User: What is the target?

Expert: It is an antitoxin of the MbcA/ParS/Xre family from Oceanospirillales, possibly just one domain of the protein.

User: Here is the target sequence: MTSTNAREVPDEALVLGTAIANLRPLLDLTHAELHKIIGRDRKTIARSGIEPASPSGQLATLLIRVYRSAHVLMGDDNGVIHWLNTRNKAFGRQPKELLFTTQGLVSVVSYLDAHRGKV

And the starting binder, a nanobody: QVQLVQSGGGLVQAGGSLRLSCAASVRLSDIFVMGWYRQAPGKQRELVADINIRGIPNYADSGKGRFTISRDNAKNTVYLQMNRLKPEDTAVYYCHAMLISSLLESAWGQGTQVTVSS

Modelled complex:
């Protein structure tokens, strides 16, 4: 019972890794872009998952929140992708450009969550 | 809370086939990703296959080319067709779903034993 391998992948890490791998094509992100956003490459995610409490796990969770909130507002994946790639006056740039820093990612999440409440 | 009810599984000879089913208590359009994991004795749980909200499947190397995941939106059910089964496919298979409506809100099915004899 107590003598398990310390490198075993916890269920939560496996699930988050799977979720983020499935998210990538829904946001039309390249593997390189995803790596930049969450700080973890696809081979490591496939092998070890992403611990939710880790820095990469927190970024991955925020990115899932971006997709969820944008999907609610835009209605479909094409709308989400279009919104991410269209200059937004509130940000002075494309929202996708903000995804590559923690501060930017949080800003996008906050923007989308605020706009869900106004409808 | 989403509930997942699994069916299928059992004992089969090597080379045989089985189909696993997992019915969700919500519409599949509310599910971000749904799929199958397995856990063999003494091993950690591993992904087998999943399918996302757009219907795009993803397969782990262990079952690639032999396993097919599909869904029936009318029945809120996901299926895993497993062909050319090998003894190393012996495991408890768990259905898992993550909801799009809430971060990290997810559910596991009860587990289904699959035993492949030589």

Where do they meet?

Expert: On a mostly helical surface. Numbering each chain sequentially, rather than by antibody convention, the nanobody's CDR loops and framework cover target Asp11 to Leu26 and Thr61 to Asp77. All structures and binding changes here are computed predictions, not laboratory measurements.

User: Following F32Y in CDR1, how does the binder compare with the starting design?

Expert: It is predicted to bind worse. Binder Phe32 rests against target Ala19, Leu23, Leu26 and Tyr67. Tyrosine keeps those contacts and hydrogen-bonds to the target backbone, but burying a hydroxyl in this greasy patch may cost more than it returns. The starting design remains the current lead.

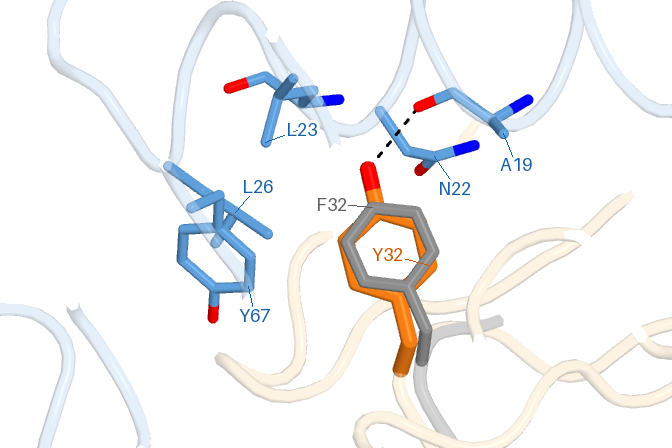
F32Y beside target Ala19, Leu23, Leu26 and Tyr67, with the old side chain gray, the new one orange and target residues blue. Throughout, dashed lines are the polar contacts of just the one model drawn; the description keeps to bonds found in a majority of the models.

User: Is it correct to say that S102R, in CDR3, outperforms the current lead?

Expert: No, predicted performance is on par. Serine and arginine both merely graze target Arg68, so the added charge probably has little to act on.

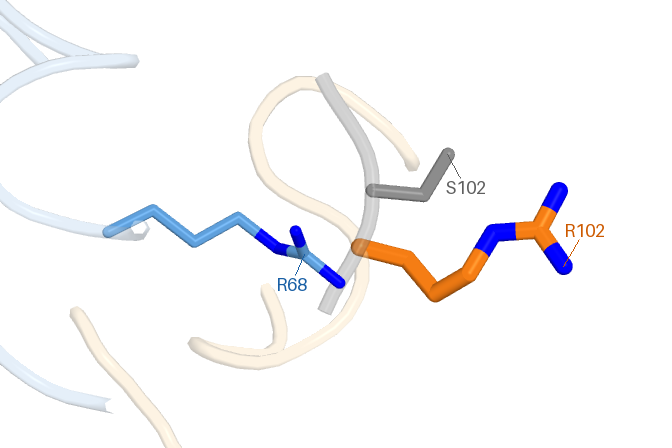
S102R near target Arg68.

User: If we make R54V in CDR2, do we lose affinity?

Expert: Yes, predicted affinity falls sharply. Binder Arg54 forms a salt bridge with target Asp77, hydrogen-bonds to the backbone of Pro25 and leans on Leu26. The mutant has no reliable pose, perhaps because valine offers nothing polar to that aspartate.

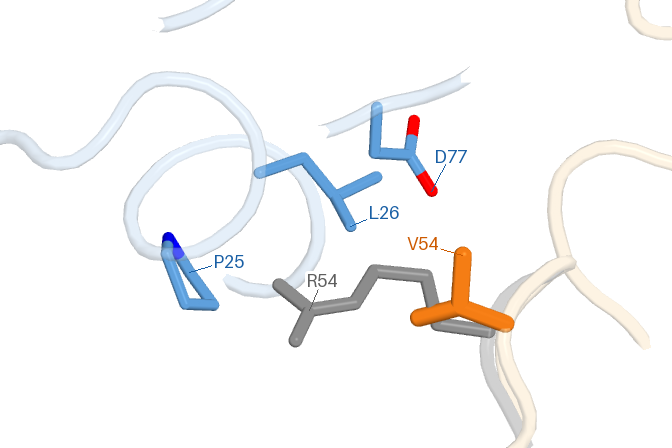
R54V with target Pro25, Leu26 and Asp77.

User: How does F32G compare with the current lead?

Expert: It is expected to bind far worse, and cannot be placed with confidence. Glycine removes the ring that covers the target's hydrophobic patch around Leu23 and Tyr67, likely leaving a gap and loosening CDR1.

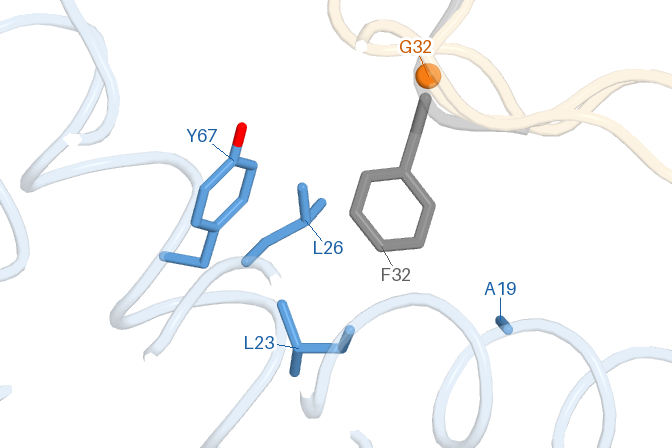
F32G laid onto the earlier pose, with target Ala19, Leu23, Leu26 and Tyr67.

User: Does S102L outperform the current lead?

Expert: No, it is modelled as about equal. Leucine brushes target Arg65 instead of Arg68, apparently finding no hydrophobic surface to bury itself against.

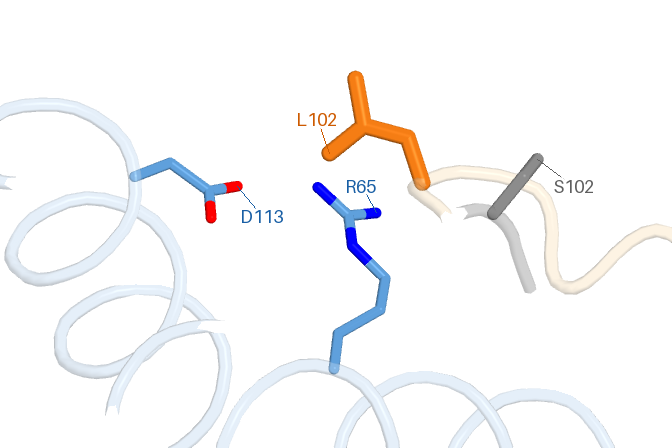
S102L near target Arg65 and Asp113, with the old binder laid onto the new pose.

User: Do we lose affinity with N52L in CDR2?

Expert: Yes, the predicted loss is large. Binder Asn52 lies against target Asn22, and with leucine no dependable pose emerges. Its shape may fit poorly here, though there are no new contacts to check that against.

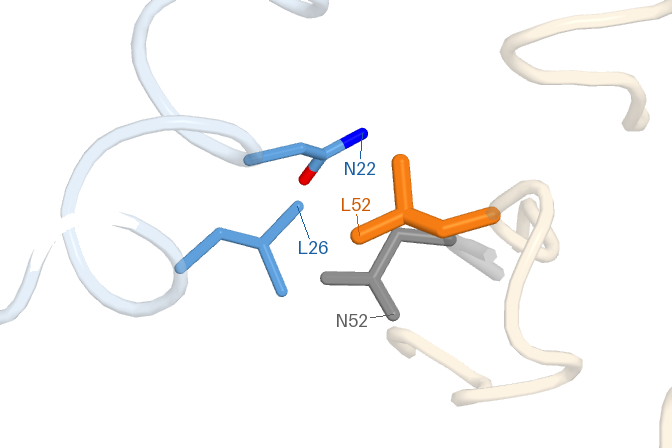
N52L with target Asn22 and Leu26.

User: Following D50Q and R54Y in CDR2, plus S102N, how does the binder compare?

Expert: It is predicted to bind far worse. Binder Gln50 preserves the hydrogen bond to target Asn22, and Asn102 stays peripheral. Tyr54 trades the salt bridge with target Asp77 for a hydrogen bond and loses the link to Pro25. That could matter, but the mutations' effects cannot be separated.

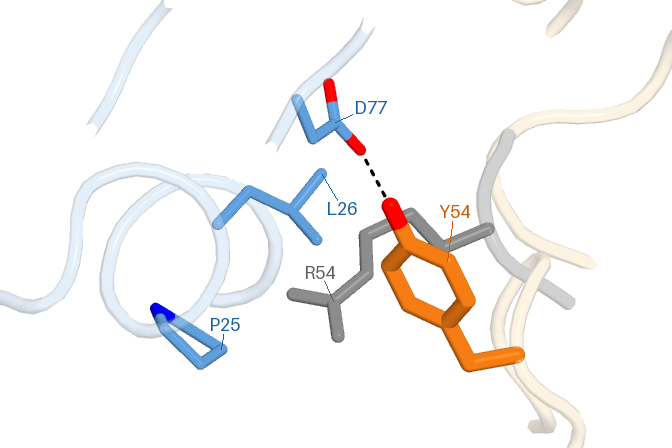
R54Y with target Pro25, Leu26 and Asp77.

User: Is it correct that I100Y, in CDR3, beats the current lead?

Expert: No, it underperforms in the prediction. Binder Ile100 nestles against target Tyr67 and His71. Tyrosine keeps Tyr67 but exchanges His71 for Arg68, hydrogen-bonding to its backbone. The compact aliphatic side chain seems to fit better despite that new bond.

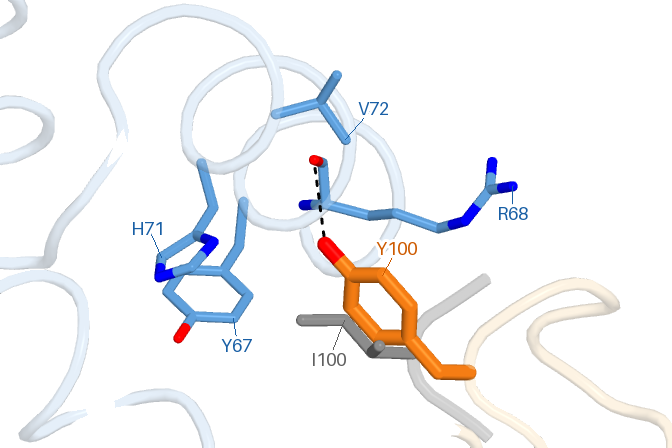
I100Y with target Tyr67, Arg68, His71 and Val72.

User: If we make N58T in CDR2, with L104P and S106N in CDR3, do we lose affinity?

Expert: No, we are predicted to gain it, and this mutant becomes the current lead. Binder Pro104 settles onto target Thr61, which leucine only skimmed, while Thr58 and Asn106 lightly touch target Asn22 and Val15, respectively. Binder Met98 also reaches target Val15. Proline may stiffen the loop helpfully, but no mutation can be credited alone.

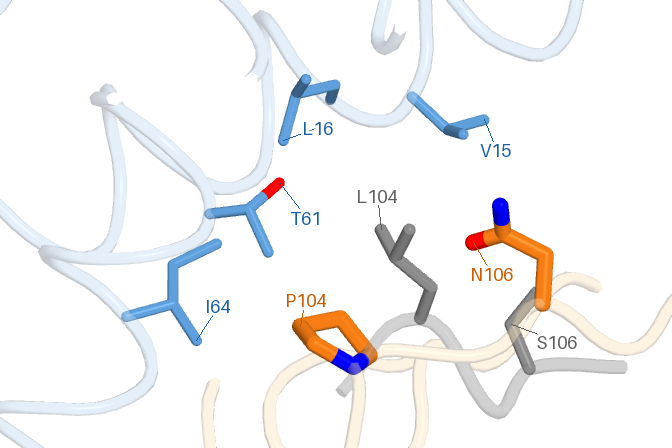
L104P and S106N with target Val15, Leu16, Thr61 and Ile64.

User: How does I100E compare with this lead?

Expert: It is expected to bind worse. Glutamate retains isoleucine's present contact with target Arg68 and adds a salt bridge to Arg65. Stripping water from a carboxylate may outweigh that pairing, and, as with tyrosine, a polar group fails to improve on isoleucine.

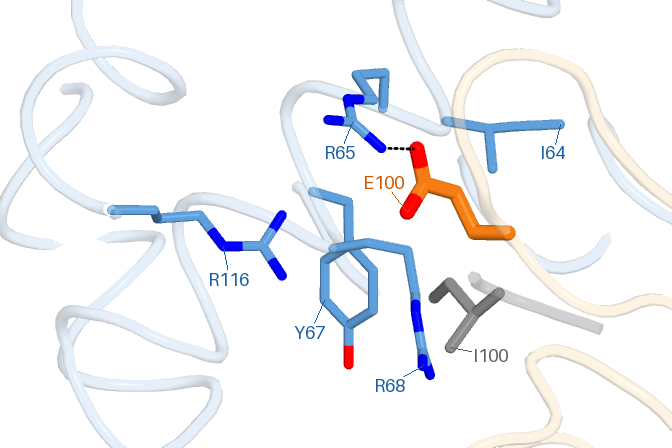
I100E with target Ile64, Arg65, Tyr67, Arg68 and Arg116.

User: Is S102E an improvement on the current lead?

Expert: No, computed binding is on par. Serine sits at the fringe of target Arg65 and Arg68, and glutamate only grazes Thr61 and Arg65, forming no salt bridge. This position appears indifferent to charge.

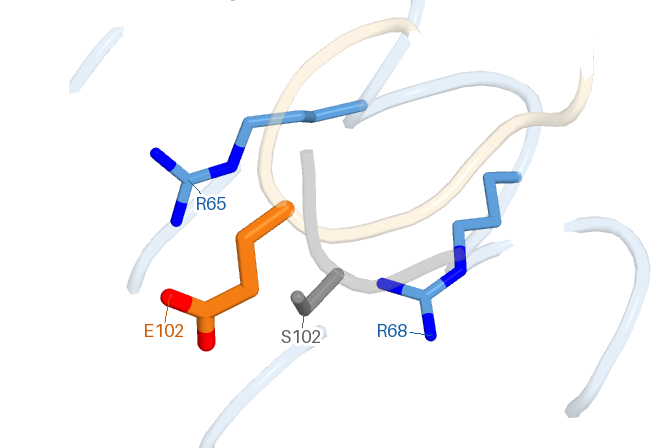
S102E near target Arg65 and Arg68.

User: Does S101T, next door, cost affinity?

Expert: No, predicted affinity is kept. Binder Ser101 has a backbone hydrogen bond with target Arg68, whereas threonine makes no lasting contact. That bond may be dispensable, or offset by new framework contacts with target Asp11 and Leu14. The lead is unchanged.

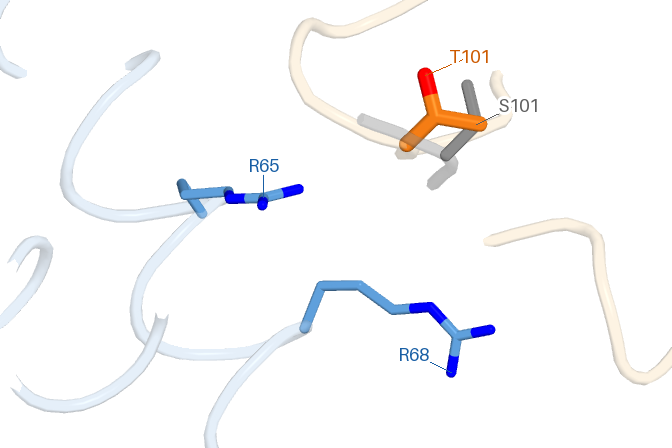
S101T near target Arg65 and Arg68.

User: Following P104W, how does the binder compare?

Expert: It is predicted to bind far worse. Tryptophan keeps proline's contact with target Thr61 and adds Leu16, but binder Tyr37 and Arg45 lose packing against target Val15 and Asp11. The bulky ring, or the loss of proline's rigidity, may unseat the framework.

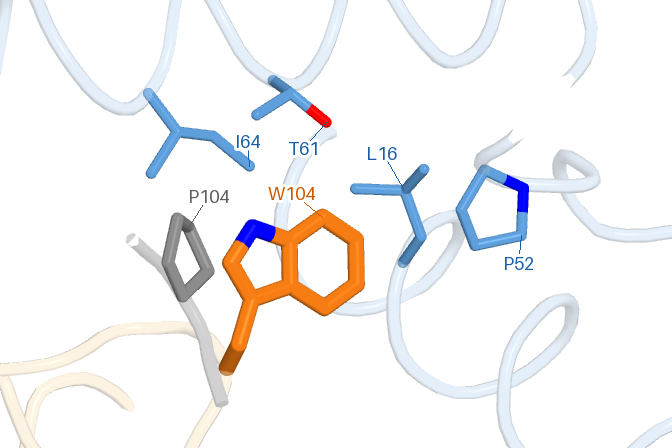
P104W with target Leu16, Pro52, Thr61 and Ile64.

User: Is it correct to say that N52V outperforms the current lead?

Expert: Correct, according to the prediction, and it takes over as lead. Asparagine hydrogen-bonds to target Asn22, while valine turns to Leu26, a natural hydrophobic partner. Binder Phe32 shifts from target Ala19 and Leu26 toward Ile64, and binder Thr58 meets target Asn22. Since leucine fared badly here, valine's shorter, branched shape probably matters as much as its greasiness.

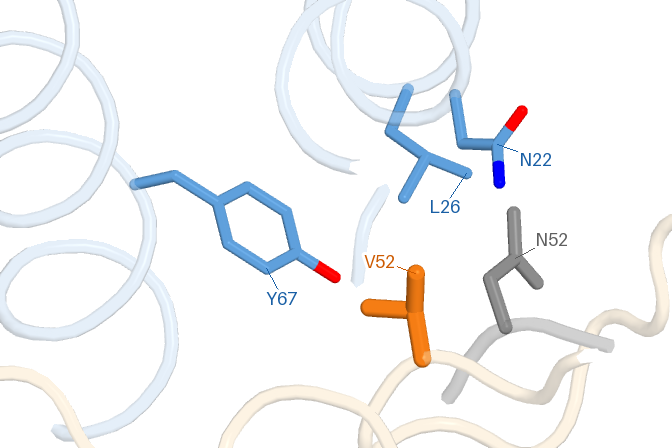
N52V with target Asn22, Leu26 and Tyr67.

User: If we make R54S, do we lose affinity?

Expert: No, the model shows a gain, making this the current lead. By now, binder Arg54 has no salt bridge and only brushes target His71. Serine tucks against His71 and hydrogen-bonds to target Tyr67 and Asp77. A small hydroxyl seems to suit this polar spot, supplying bonds that valine could not in the earlier design.

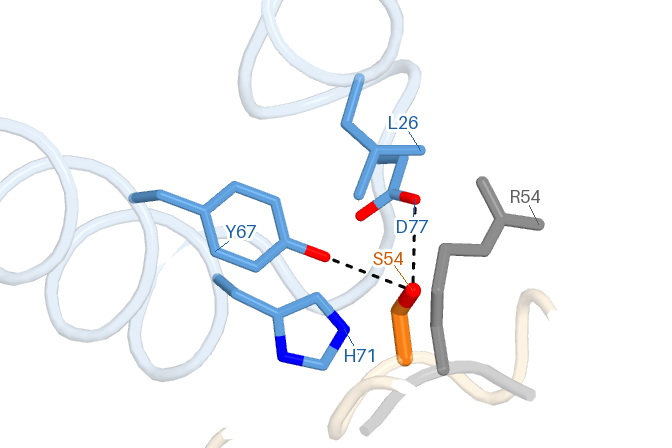
R54S with target Leu26, Tyr67, His71 and Asp77.

User: How do H96I, M98W and S101Y together, all in CDR3, compare with that lead?

Expert: The mutant is expected to bind far worse and has no trustworthy pose. Binder His96 and Met98 normally cover target Val15, with Met98 also on Ala19, while Ser101 is marginal. Tryptophan might crowd that helix face, but any of these mutations could be responsible.

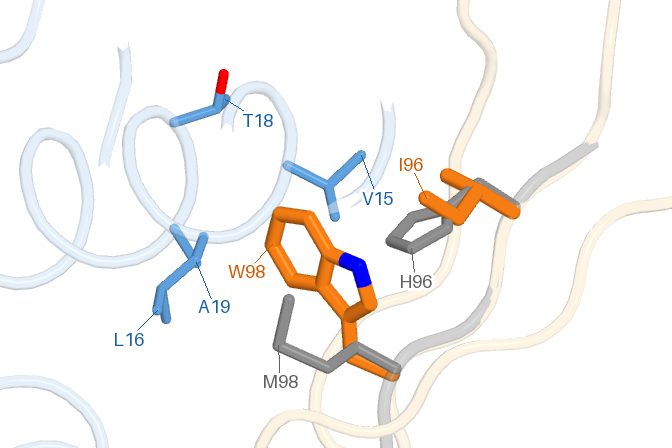
M98W and H96I laid onto the earlier pose, with target Val15, Leu16, Thr18 and Ala19.

User: Does combining S54R, H96Q and L103E, the last also in CDR3, beat the current lead?

Expert: No, it underperforms badly in the prediction. Binder Arg54 gives up serine's hydrogen bonds and scarcely reaches target Asp77. Gln96 still covers target Val15, and Glu103 loses leucine's faint touch on target Thr61. Undoing the favorable serine plausibly contributes, though the others may too.

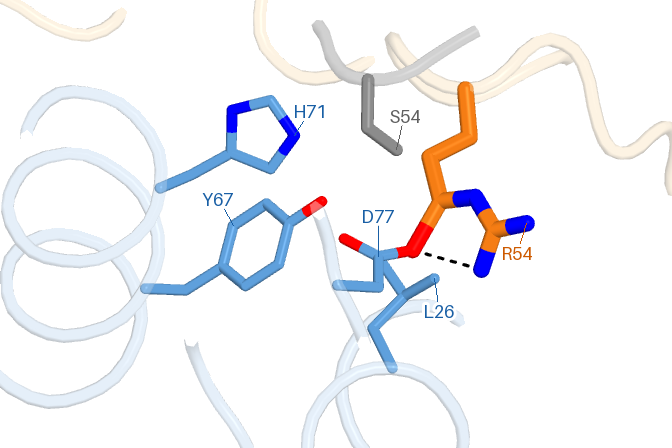
S54R with target Leu26, Tyr67, His71 and Asp77.

User: Do we lose affinity with I53V in CDR2, S54T and P104F?

Expert: Yes, predicted affinity falls steeply, and the pose is unresolved. Binder Ile53 has little contact to lose, but Ser54 holds its hydrogen bonds and Pro104 now fits against target Leu16, Pro52 and Thr61. Phenylalanine there echoes the tryptophan result, although this mutant cannot isolate it.

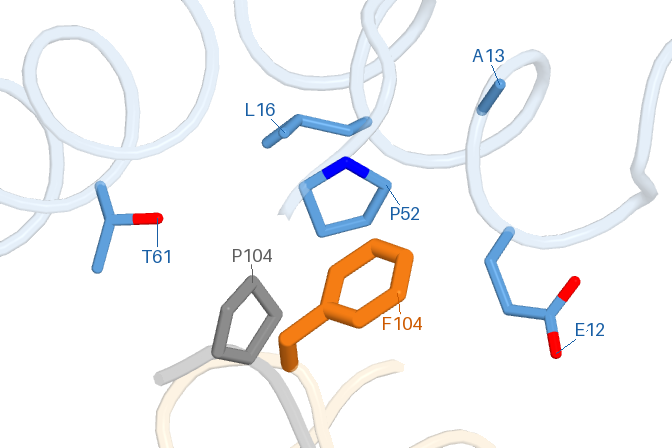
P104F with target Glu12, Ala13, Leu16, Pro52 and Thr61.

User: Following S54Q, how does the binder compare?

Expert: It is predicted to bind worse. Glutamine still lies against target His71 but loses the hydrogen bonds to Tyr67 and Asp77, and binder Ile56 leaves target Leu26. Polarity alone seems insufficient, as glutamine is probably too long to take serine's place.

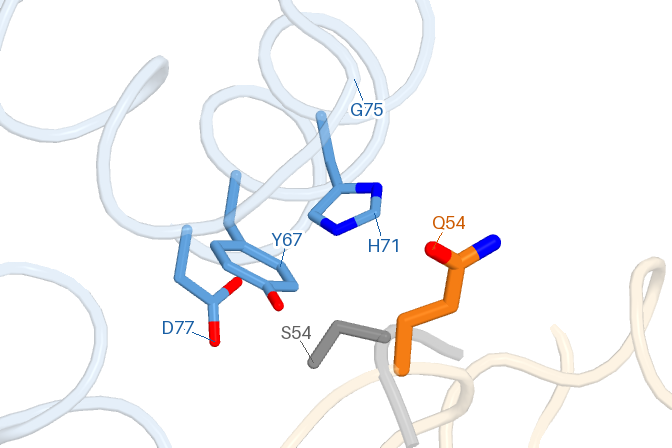
S54Q with target Tyr67, His71, Gly75 and Asp77.

User: Which design is best overall?

Expert: The one carrying N52V, R54S, N58T, L104P and S106N. It is predicted to bind far better than the start, with a confidently modelled interface.

Its sequence is: QVQLVQSGGGLVQAGGSLRLSCAASVRLSDIFVMGWYRQAPGKQRELVADIVISGIPTYADSGKGRFTISRDNAKNTVYLQMNRLKPEDTAVYYCHAMLISSLPENAWGQGTQVTVSS

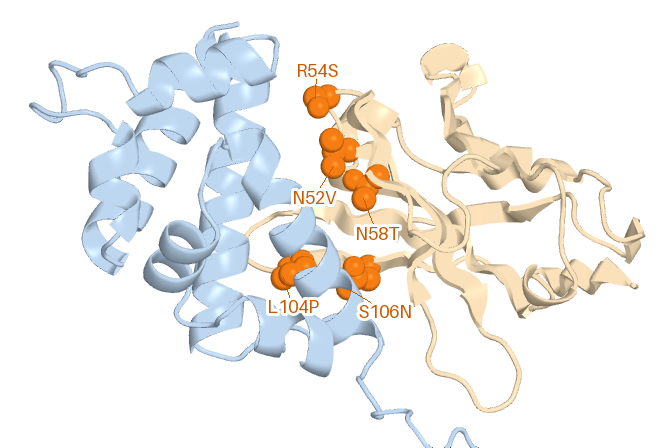
The final complex, with the target pale blue, the binder pale orange and the side chains that differ from the start as orange spheres.

User: So what does this target want from a binder?

Expert: The predictions favor close-fitting nonpolar side chains on its helices. That means phenylalanine at binder position 32 against target Ile64 and Tyr67, valine at 52 against target Leu26, and isoleucine at 100 against target Ile64 and Arg65. At binder position 54 they favor a small serine that bonds to target Tyr67 and Asp77. At 104 they favor proline against target Leu16, Pro52 and Thr61, though it arrived alongside other mutations.

Binder His96 and Met98 cover target Val15, and framework residues Tyr37, Gln44, Arg45, Leu47 and Trp108 hold the target from Val9 to Thr18, including a salt bridge from Arg45 to target Asp11. None of these was tested alone. Binder position 102 tolerates varied chemistry, and 101 accepts threonine.

The predictions argue against glycine or tyrosine at 32, leucine at 52, valine or glutamine at 54, tyrosine or glutamate at 100, and a bulky aromatic at 104. On this surface, an added hydrogen bond or salt bridge appears to help only when the side chain carrying it also fits.